Minibinder variants against a Micrococcales recombinase

This site on a recombinase from Micrococcales asks a binder to satisfy several kinds of chemistry at once. Aromatic and aliphatic side chains lie among arginines, glutamates and glycine-containing loops, so covering the nonpolar surface risks burying polar groups without a partner. The binder is a 70-residue miniprotein with two helices.

Target sequence, possibly one domain of the protein: MDQVTSVPNVDHECFQRVLADSTNRIEWLRARSQGITATDVAKLSTEKSIRNAAWDKLYGSGFSGNTYTEHGRRREPVIAAWVQENFNIFPSSQLFHSQNSRLHLATPDGLGFDQDGAPVLAEIKTTNKPFKRIPKNYLRQVLWQQHVIGAQRTLFVWEQHYNFVPVQAVPEFLWIERDDSMIQDLIDKAEQLIAALRESTSREQQYLDYGPAALRL

Starting binder: MENLTPKQKRRVKLEKIADQLLEIKIKLVAADELFDDSDKNPEEIKELKRKIKEAVEPVIDLVEIARSLM

Here is the predicted structure of the unmutated complex.
């Protein structure tokens, strides 16, 4: 097992960029609605997908309460405990903004620090299908989180299930290294999404002073 | 503020209404998610979640209407 030593670094500057905690669901949902999250970025591959993502963000219900998502929510704490025990990457519920933009948002599933004090992330998925490689939409999520928090790598962890029962005793994982070229592409697409959202919500927005969360949806 | 035109004043009121409706949506979604961890009666929880989901759609429709009037 490849092990990454996570060293506690409670003084890291990323903690100055926390906007909300998902244990306060209303505040967390409110903060997410005012920026671009990893889930939003996962959808962005073409100009059409950017327009579709804008529509979904403006008028989507926000629910994901099918049996698949309910299964994932029950399993994630168990998998997170396994990640903490084996990699010393701790469960995280904090919503961060990026150093360069308060509109770029991420809530990683796990946060730790390497020997140099740099952030190391974890992303946890459950699936009813096997993975041989990280799906492209999940890769976009992972890279976006690395951008927002300033991390160099992410432990991508998944647990396959059959009829909502895990098929293995131990989750599978891959390390995903930072890719600044792909991250820049994601930033460019996120800015196009922001522009589309601002155009769709009001031209009068240009005449009003809006607080730190300028993206009004 | 005091120098806003009637059209601008109406728009500000509509923006406040849309913001309040979006706050209602957020609270409904949060309530639905909270019930996923409940130890309560599963059938009562399923019915509550159904009613919450049904309530969200009119709230979204009202946001769209409020924005169309701006």
């Amino acid at each position: 097992m490849d092990q990454v030593t996570s060293v506690p670094n409670v003084d890291h500057e990323c903690f100055q960029r926390v906007l909300a905690d998902s244990t306060n669901r209303i505040e967390w949902l409110r903060a997410r609605s005012q920026g671009i999250t990893a889930t939003d970025v996962a959808k962005l591959s073409t100009e059409k997908s950017i327009r579709n993502a804008a529509w979904d963000k403006l008028y989507g219900s926000g629910f994901s309460g099918n049996t698949y998502t309910e299964h994932g929510r029950r399993r994630e704490p168990v998998i997170a405990a396994w990640v903490q025990e084996n990699f010393n990457i701790f469960p995280s519920s904090q919503l961060f903004h990026s150093q360069n933009s308060r509109l770029h948002l991420a809530t990683p599933d796990g946060l730790g620090f390497d020997q140099d004090g740099a952030p190391v992330l974890a992303e946890i998925k459950t699936t009813n299908k096997p993975f041989k490689r990280i799906p492209k939409n999940y890769l976009r999520q992972v890279l976006w989180q690395q951008h927002v928090i300033g991390a160099q790598r992410t432990l991508f962890v998944w647990e396959q299930h059959y009829n909502f029962v895990p098929v293995q005793a131990v989750p599978e994982f891959l390390w995903i290294e930072r890719d600044d070229s792909m991250i820049q592409d994601l930033i460019d697409k996120a800015e196009q999404l922001i522009a589309a959202l601002r155009e769709s919500t009001s031209r009068e927005q240009q005449y009003l002073d809006y607080g730190p969360a300028a993206l009004r949806l | 503020m005091e120098n806003l035109t009637p059209k601008q004043k109406r728009r500000v009121k509509l923006e406040k209404i849309a913001d309040q409706l979006l706050e209602i949506k957020i609270k409904l979604v949060a309530a639905d998610e909270l019930f996923d961890d409940s130890d309560k009666n599963p059938e009562e929880i399923k019915e509550l979640k159904r009613k919450i989901k049904e309530a969200v759609e009119p709230v979204i429709d009202l946001v769209e209407i409020a924005r169309s009037l701006m």

However plausible, the structures and binding effects here are predictions, not measurements. Each trial makes one or two replacements in the parent, the best design so far, and is compared with it. Only improvements are carried forward.

R11Y is annotated as affinity-reducing in the prediction. Arg11, in the binder's first helix, hydrogen-bonds to target Ser202 and lies against Glu204. The tyrosine variant has no reliable bound model, so losing those contacts is only a possible cause.

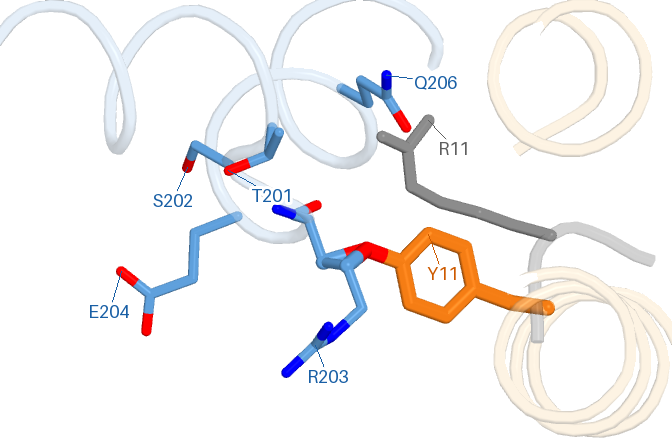
R11Y near target Ser202 and Glu204, with the old side chain gray, the new one orange and target residues blue. Dashes in these pictures mark polar contacts in a single prediction; the text follows the consensus of the predictions, so the two can differ.

Under R11S, predicted affinity moves downward. Again the binder cannot be placed with confidence. Since a large ring and a small hydroxyl both fall short, arginine's reach or charge probably matters.

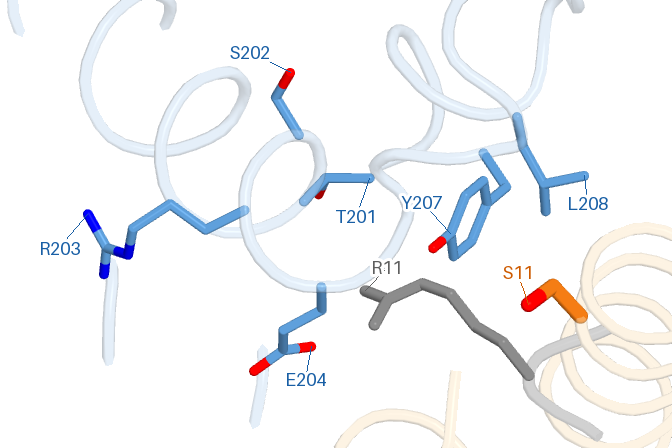
R11S beside target Ser202, Glu204 and Tyr207.

E23L is predicted to weaken binding greatly. Glu23, in the binder's first helix, forms a salt bridge with target Arg30. Leucine cannot pair with that charge, a likely reason, although the variant's bound position is uncertain.

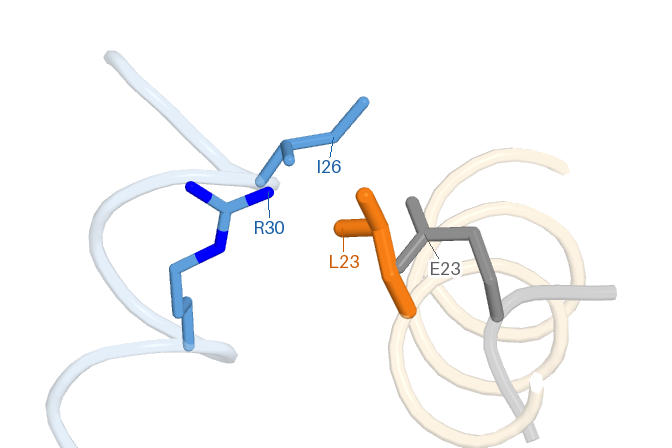
E23L with target Ile26 and Arg30.

With E15I, the target is expected to be held more tightly. On the first helix, Glu15 only grazes target Ser202 and Leu208, whereas isoleucine rests against target Gln206. Binder Leu4 also meets target Tyr210, and binder Ala30 meets target Ile26. An uncharged side chain may be easier to bury here. This variant becomes the parent.

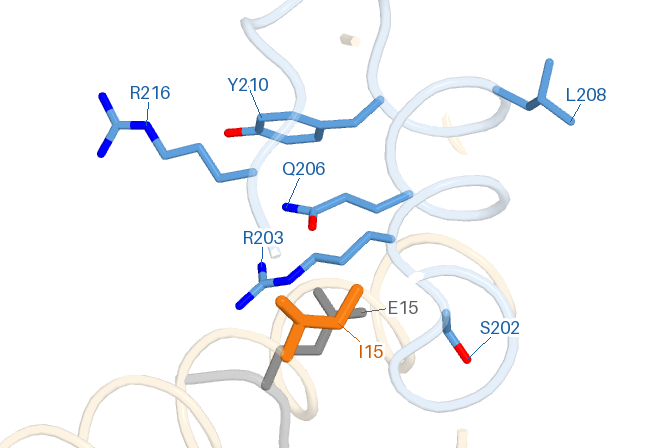
E15I among target Ser202, Gln206, Leu208 and Tyr210.

The variant combining D36Y and E64K shows improved binding in the model. In the binder's loop, Asp36 pairs with target Arg73 but sits near the like charge of Glu70; tyrosine lies against Arg73 without that repulsion. On the second helix, Lys64 keeps glutamate's contact with target Tyr59 and adds Trp55. Either replacement could account for the gain, which comes despite binder Leu4 leaving target Tyr210 and binder Asp19 losing a salt bridge to target Arg203. Both are carried forward.

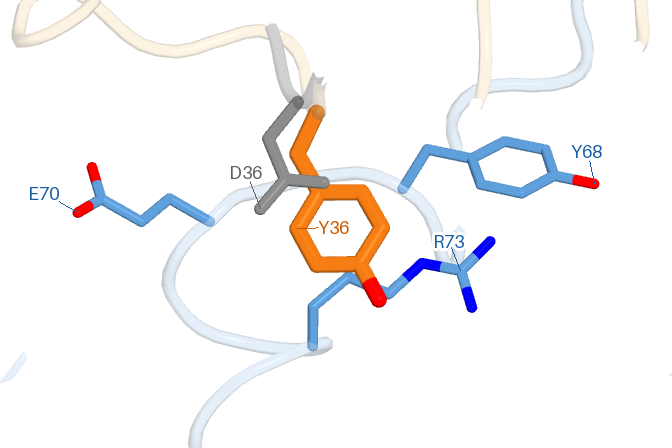
D36Y with target Tyr68, Glu70 and Arg73.

Against the target, Y36P is predicted to perform about on par with the parent. Proline touches target Tyr68, Thr69, Glu70 and Arg73, and binder Asp37 gains backbone hydrogen bonds to Tyr68 and Glu70. Binder Ser38 loses its hydrogen bond to Glu70, perhaps offsetting the gains. Tyr36 stays.

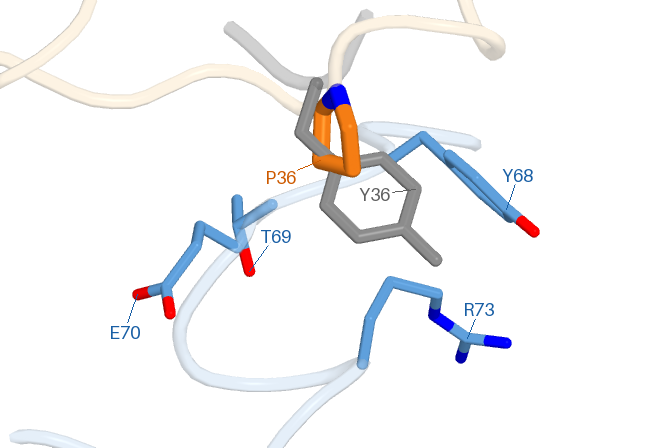
Y36P beside target Tyr68, Thr69, Glu70 and Arg73.

The computed annotation for Y36Q is affinity-reducing. Glutamine contacts target Glu70 instead of Arg73. Tyrosine and proline both set a ring against Arg73, which suggests that this packing is useful.

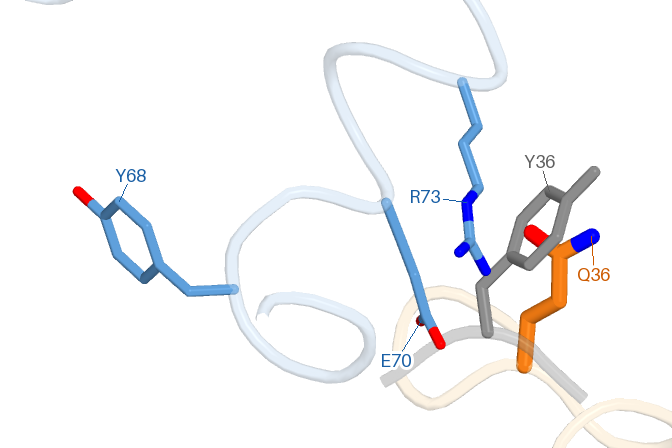
Y36Q near target Tyr68, Glu70 and Arg73.

Under E23D with D32K, modelled affinity drops sharply. Asp23 retains the salt bridge to target Arg30, and first-helix Lys32 touches target Phe63 as aspartate does. Elsewhere, binder Val29, Ser38 and Lys64 lose interactions with target Gly62, Glu70 and Trp55, respectively. The shorter acid or the reversed charge could be responsible.

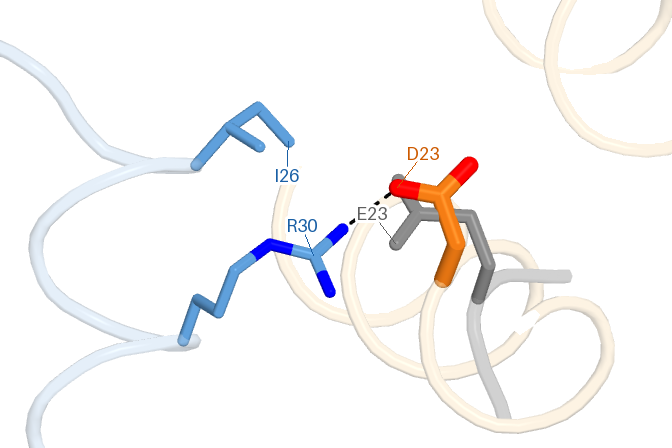
E23D with target Ile26 and Arg30.

K64M is predicted to leave binding essentially unchanged. Methionine lies against target Trp55 and Tyr59 just as lysine does, suggesting that these rings need a long, flexible chain more than a positive charge. The parent keeps Lys64.

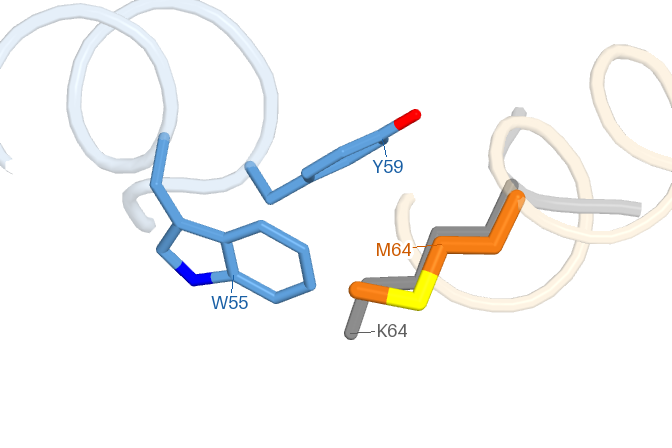
K64M beside target Trp55 and Tyr59.

With K25Y, the target is expected to be held far more weakly. From the first helix, Lys25 hydrogen-bonds to the backbone of target Gly60 and touches Ser61. A rigid ring may be unable to reproduce that fit, but no dependable bound model shows what tyrosine does.

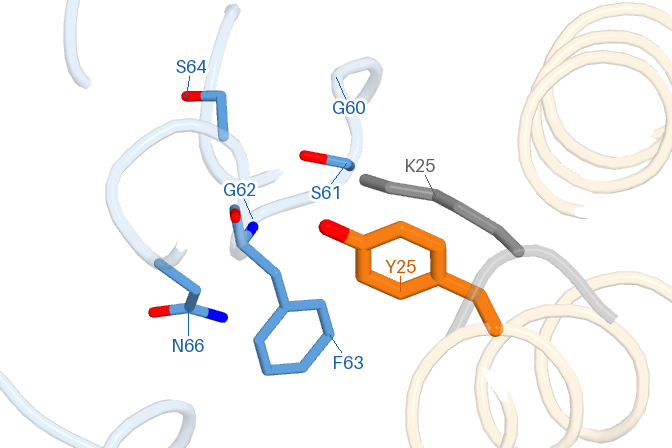
K25Y near target Gly60, Ser61, Gly62 and Phe63.

The variant combining M1S and K64R shows reduced binding in the model. Neither methionine nor serine at the binder's N-terminus contacts the target steadily. Arg64 keeps target Tyr59 but loses Trp55, a plausible cost, though the two replacements cannot be separated.

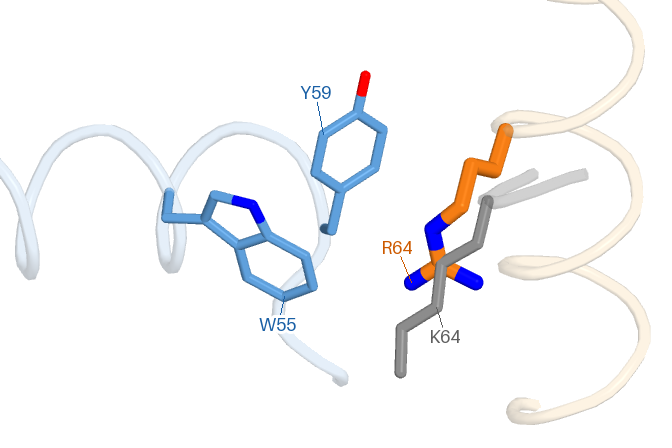
K64R with target Trp55 and Tyr59.

Against the target, K53G is predicted to perform worse than the parent. Lys53, in the second helix, leans on target Phe63, which glycine scarcely reaches. The binder shifts, and its Lys64 leaves target Trp55. Lost packing and glycine's poor helix propensity may both contribute.

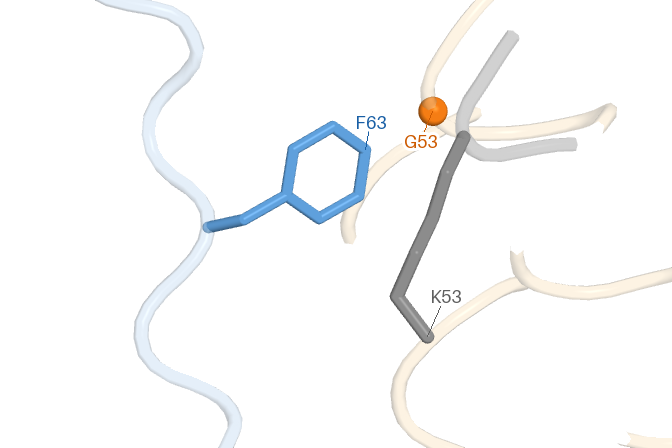
K53G beside target Phe63.

A30W is annotated as strongly affinity-reducing in the prediction. Ala30, in the first helix, sits against target Ile26. Tryptophan also reaches target Arg25, while binder Lys64 loses target Trp55. The bulky ring probably crowds a closely fitting spot.

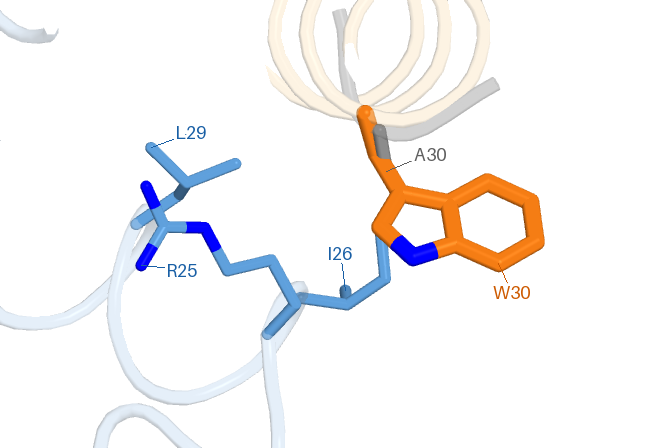
A30W among target Arg25, Ile26 and Leu29.

Under R67G, computed affinity falls steeply. Near the end of the second helix, Arg67 rests on target Tyr59, whereas glycine makes no lasting contact. The binder shifts, its Arg11 and Lys64 parting from target Glu204 and Trp55, so a side chain here may help to seat it.

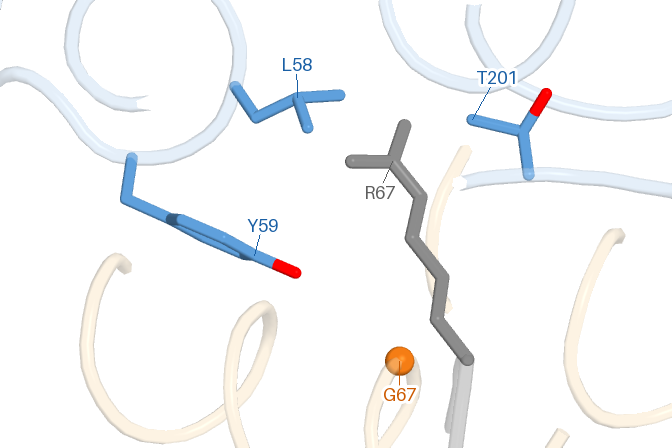
R67G with target Leu58, Tyr59 and Thr201.

M1E is predicted to weaken binding. Neither residue engages the target steadily, so local contacts do not explain the result. Farther away, binder Ile15 gains target Tyr210, while binder Arg11 and Lys64 lose target Glu204 and Trp55.

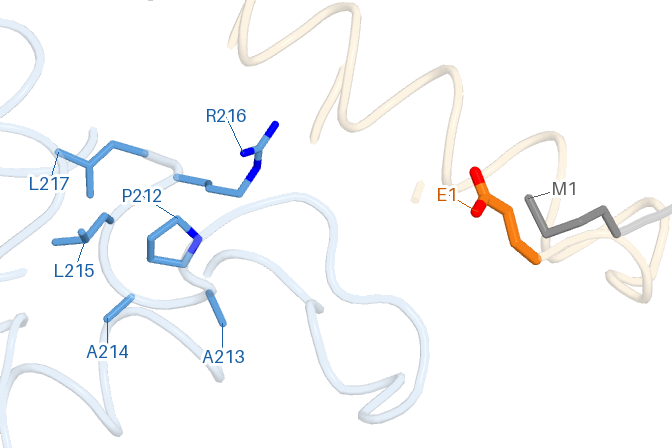
M1E with the target segment from Pro212 to Leu217.

With R67H, the target is expected to be held more tightly. Histidine preserves the packing against target Tyr59 and adds a hydrogen bond to it, plausibly because a compact polar ring suits tyrosine's mixed character. Binder Asp19 regains its salt bridge with target Arg203, and binder Glu23 adds packing against target Arg30, although binder Arg11 leaves target Glu204. This variant becomes the parent.

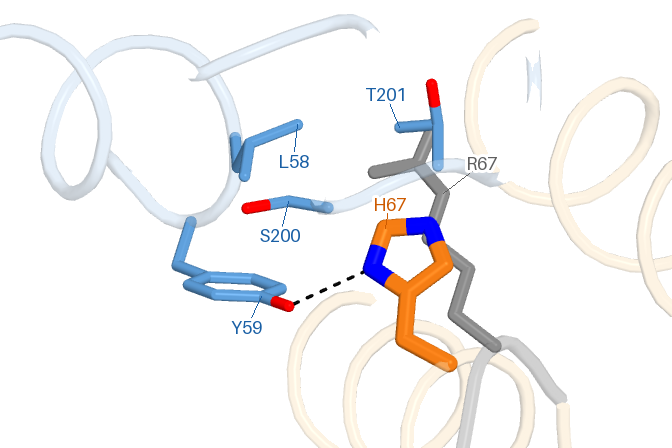
R67H near target Leu58, Tyr59, Ser200 and Thr201.

The variant combining E23Y and S38N shows reduced binding in the model. Tyr23 covers target Ile26 and Arg30 but gives up the salt bridge, and binder Val29 loses target Leu29. In the loop, Asn38 only brushes the target, as serine does. The missing charge pair is a likely cause, consistent with E23L, but S38N may contribute.

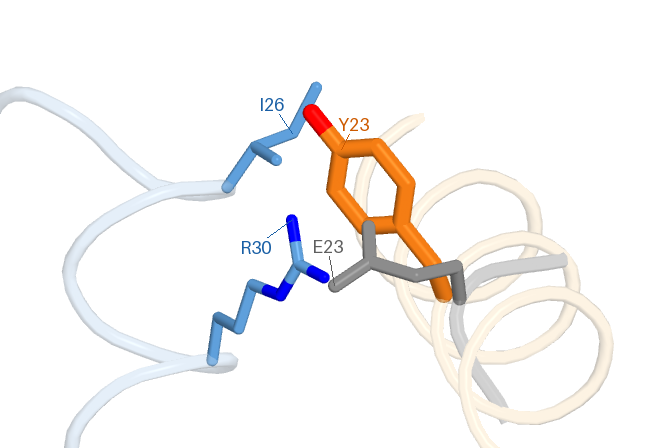
E23Y beside target Ile26 and Arg30.

Against the target, D37H is predicted to perform worse than the parent. Asp37, in the binder's loop, hardly meets target Glu70, while histidine lies against target Arg73. That added contact does not explain the decline; removing a negative charge near target Arg73 and Arg74 might.

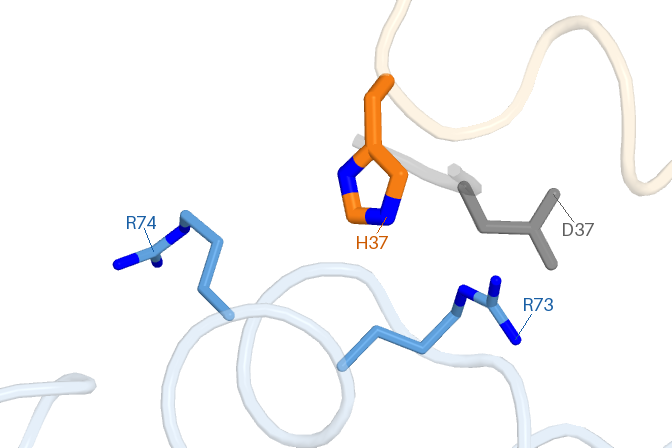
D37H with target Arg73 and Arg74, the old binder superimposed on the new pose.

The best design overall carries E15I, D36Y, E64K and R67H. It is predicted to bind far better than the starting binder, and its interface is modelled with confidence.

Final binder: MENLTPKQKRRVKLIKIADQLLEIKIKLVAADELFYDSDKNPEEIKELKRKIKEAVEPVIDLVKIAHSLM

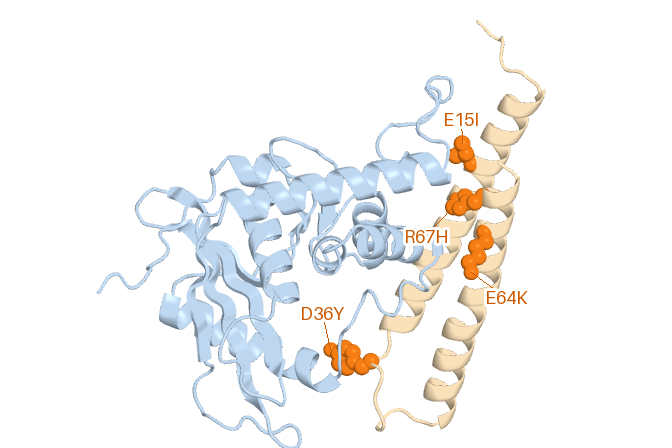
The whole final complex, with the target pale blue, the binder pale orange and side chains that differ from the start as orange spheres.

The predictions favor a binder that covers this target's nonpolar patches and supplies polar partners around them. Binder Ile26 lies across target Ile26, Leu29 and Arg30, while binder Val29, Asp32, Ile52, Lys53 and Val56 surround target Phe63. Target Tyr59 is covered by binder Ile60, Val63, Lys64 and His67. Lysine or methionine serves at position 64, where both also reach target Trp55, and a hydrogen-bonding histidine does best of the residues tried at 67.

On the binder's first helix, the predictions favor Glu23 for target Arg30, Lys25 for the backbone of target Gly60, and Arg11 and a nonpolar Ile15, which in the final model meet target Tyr207 and Leu208. In the loop, they favor tyrosine or proline at 36, against target Arg73, and aspartate over histidine at 37. They disfavor removing the charge at 23, aromatic bulk at 11, 25 or 30, and glycine at helical positions 53 and 67. Touching more of the target does not by itself improve predicted binding.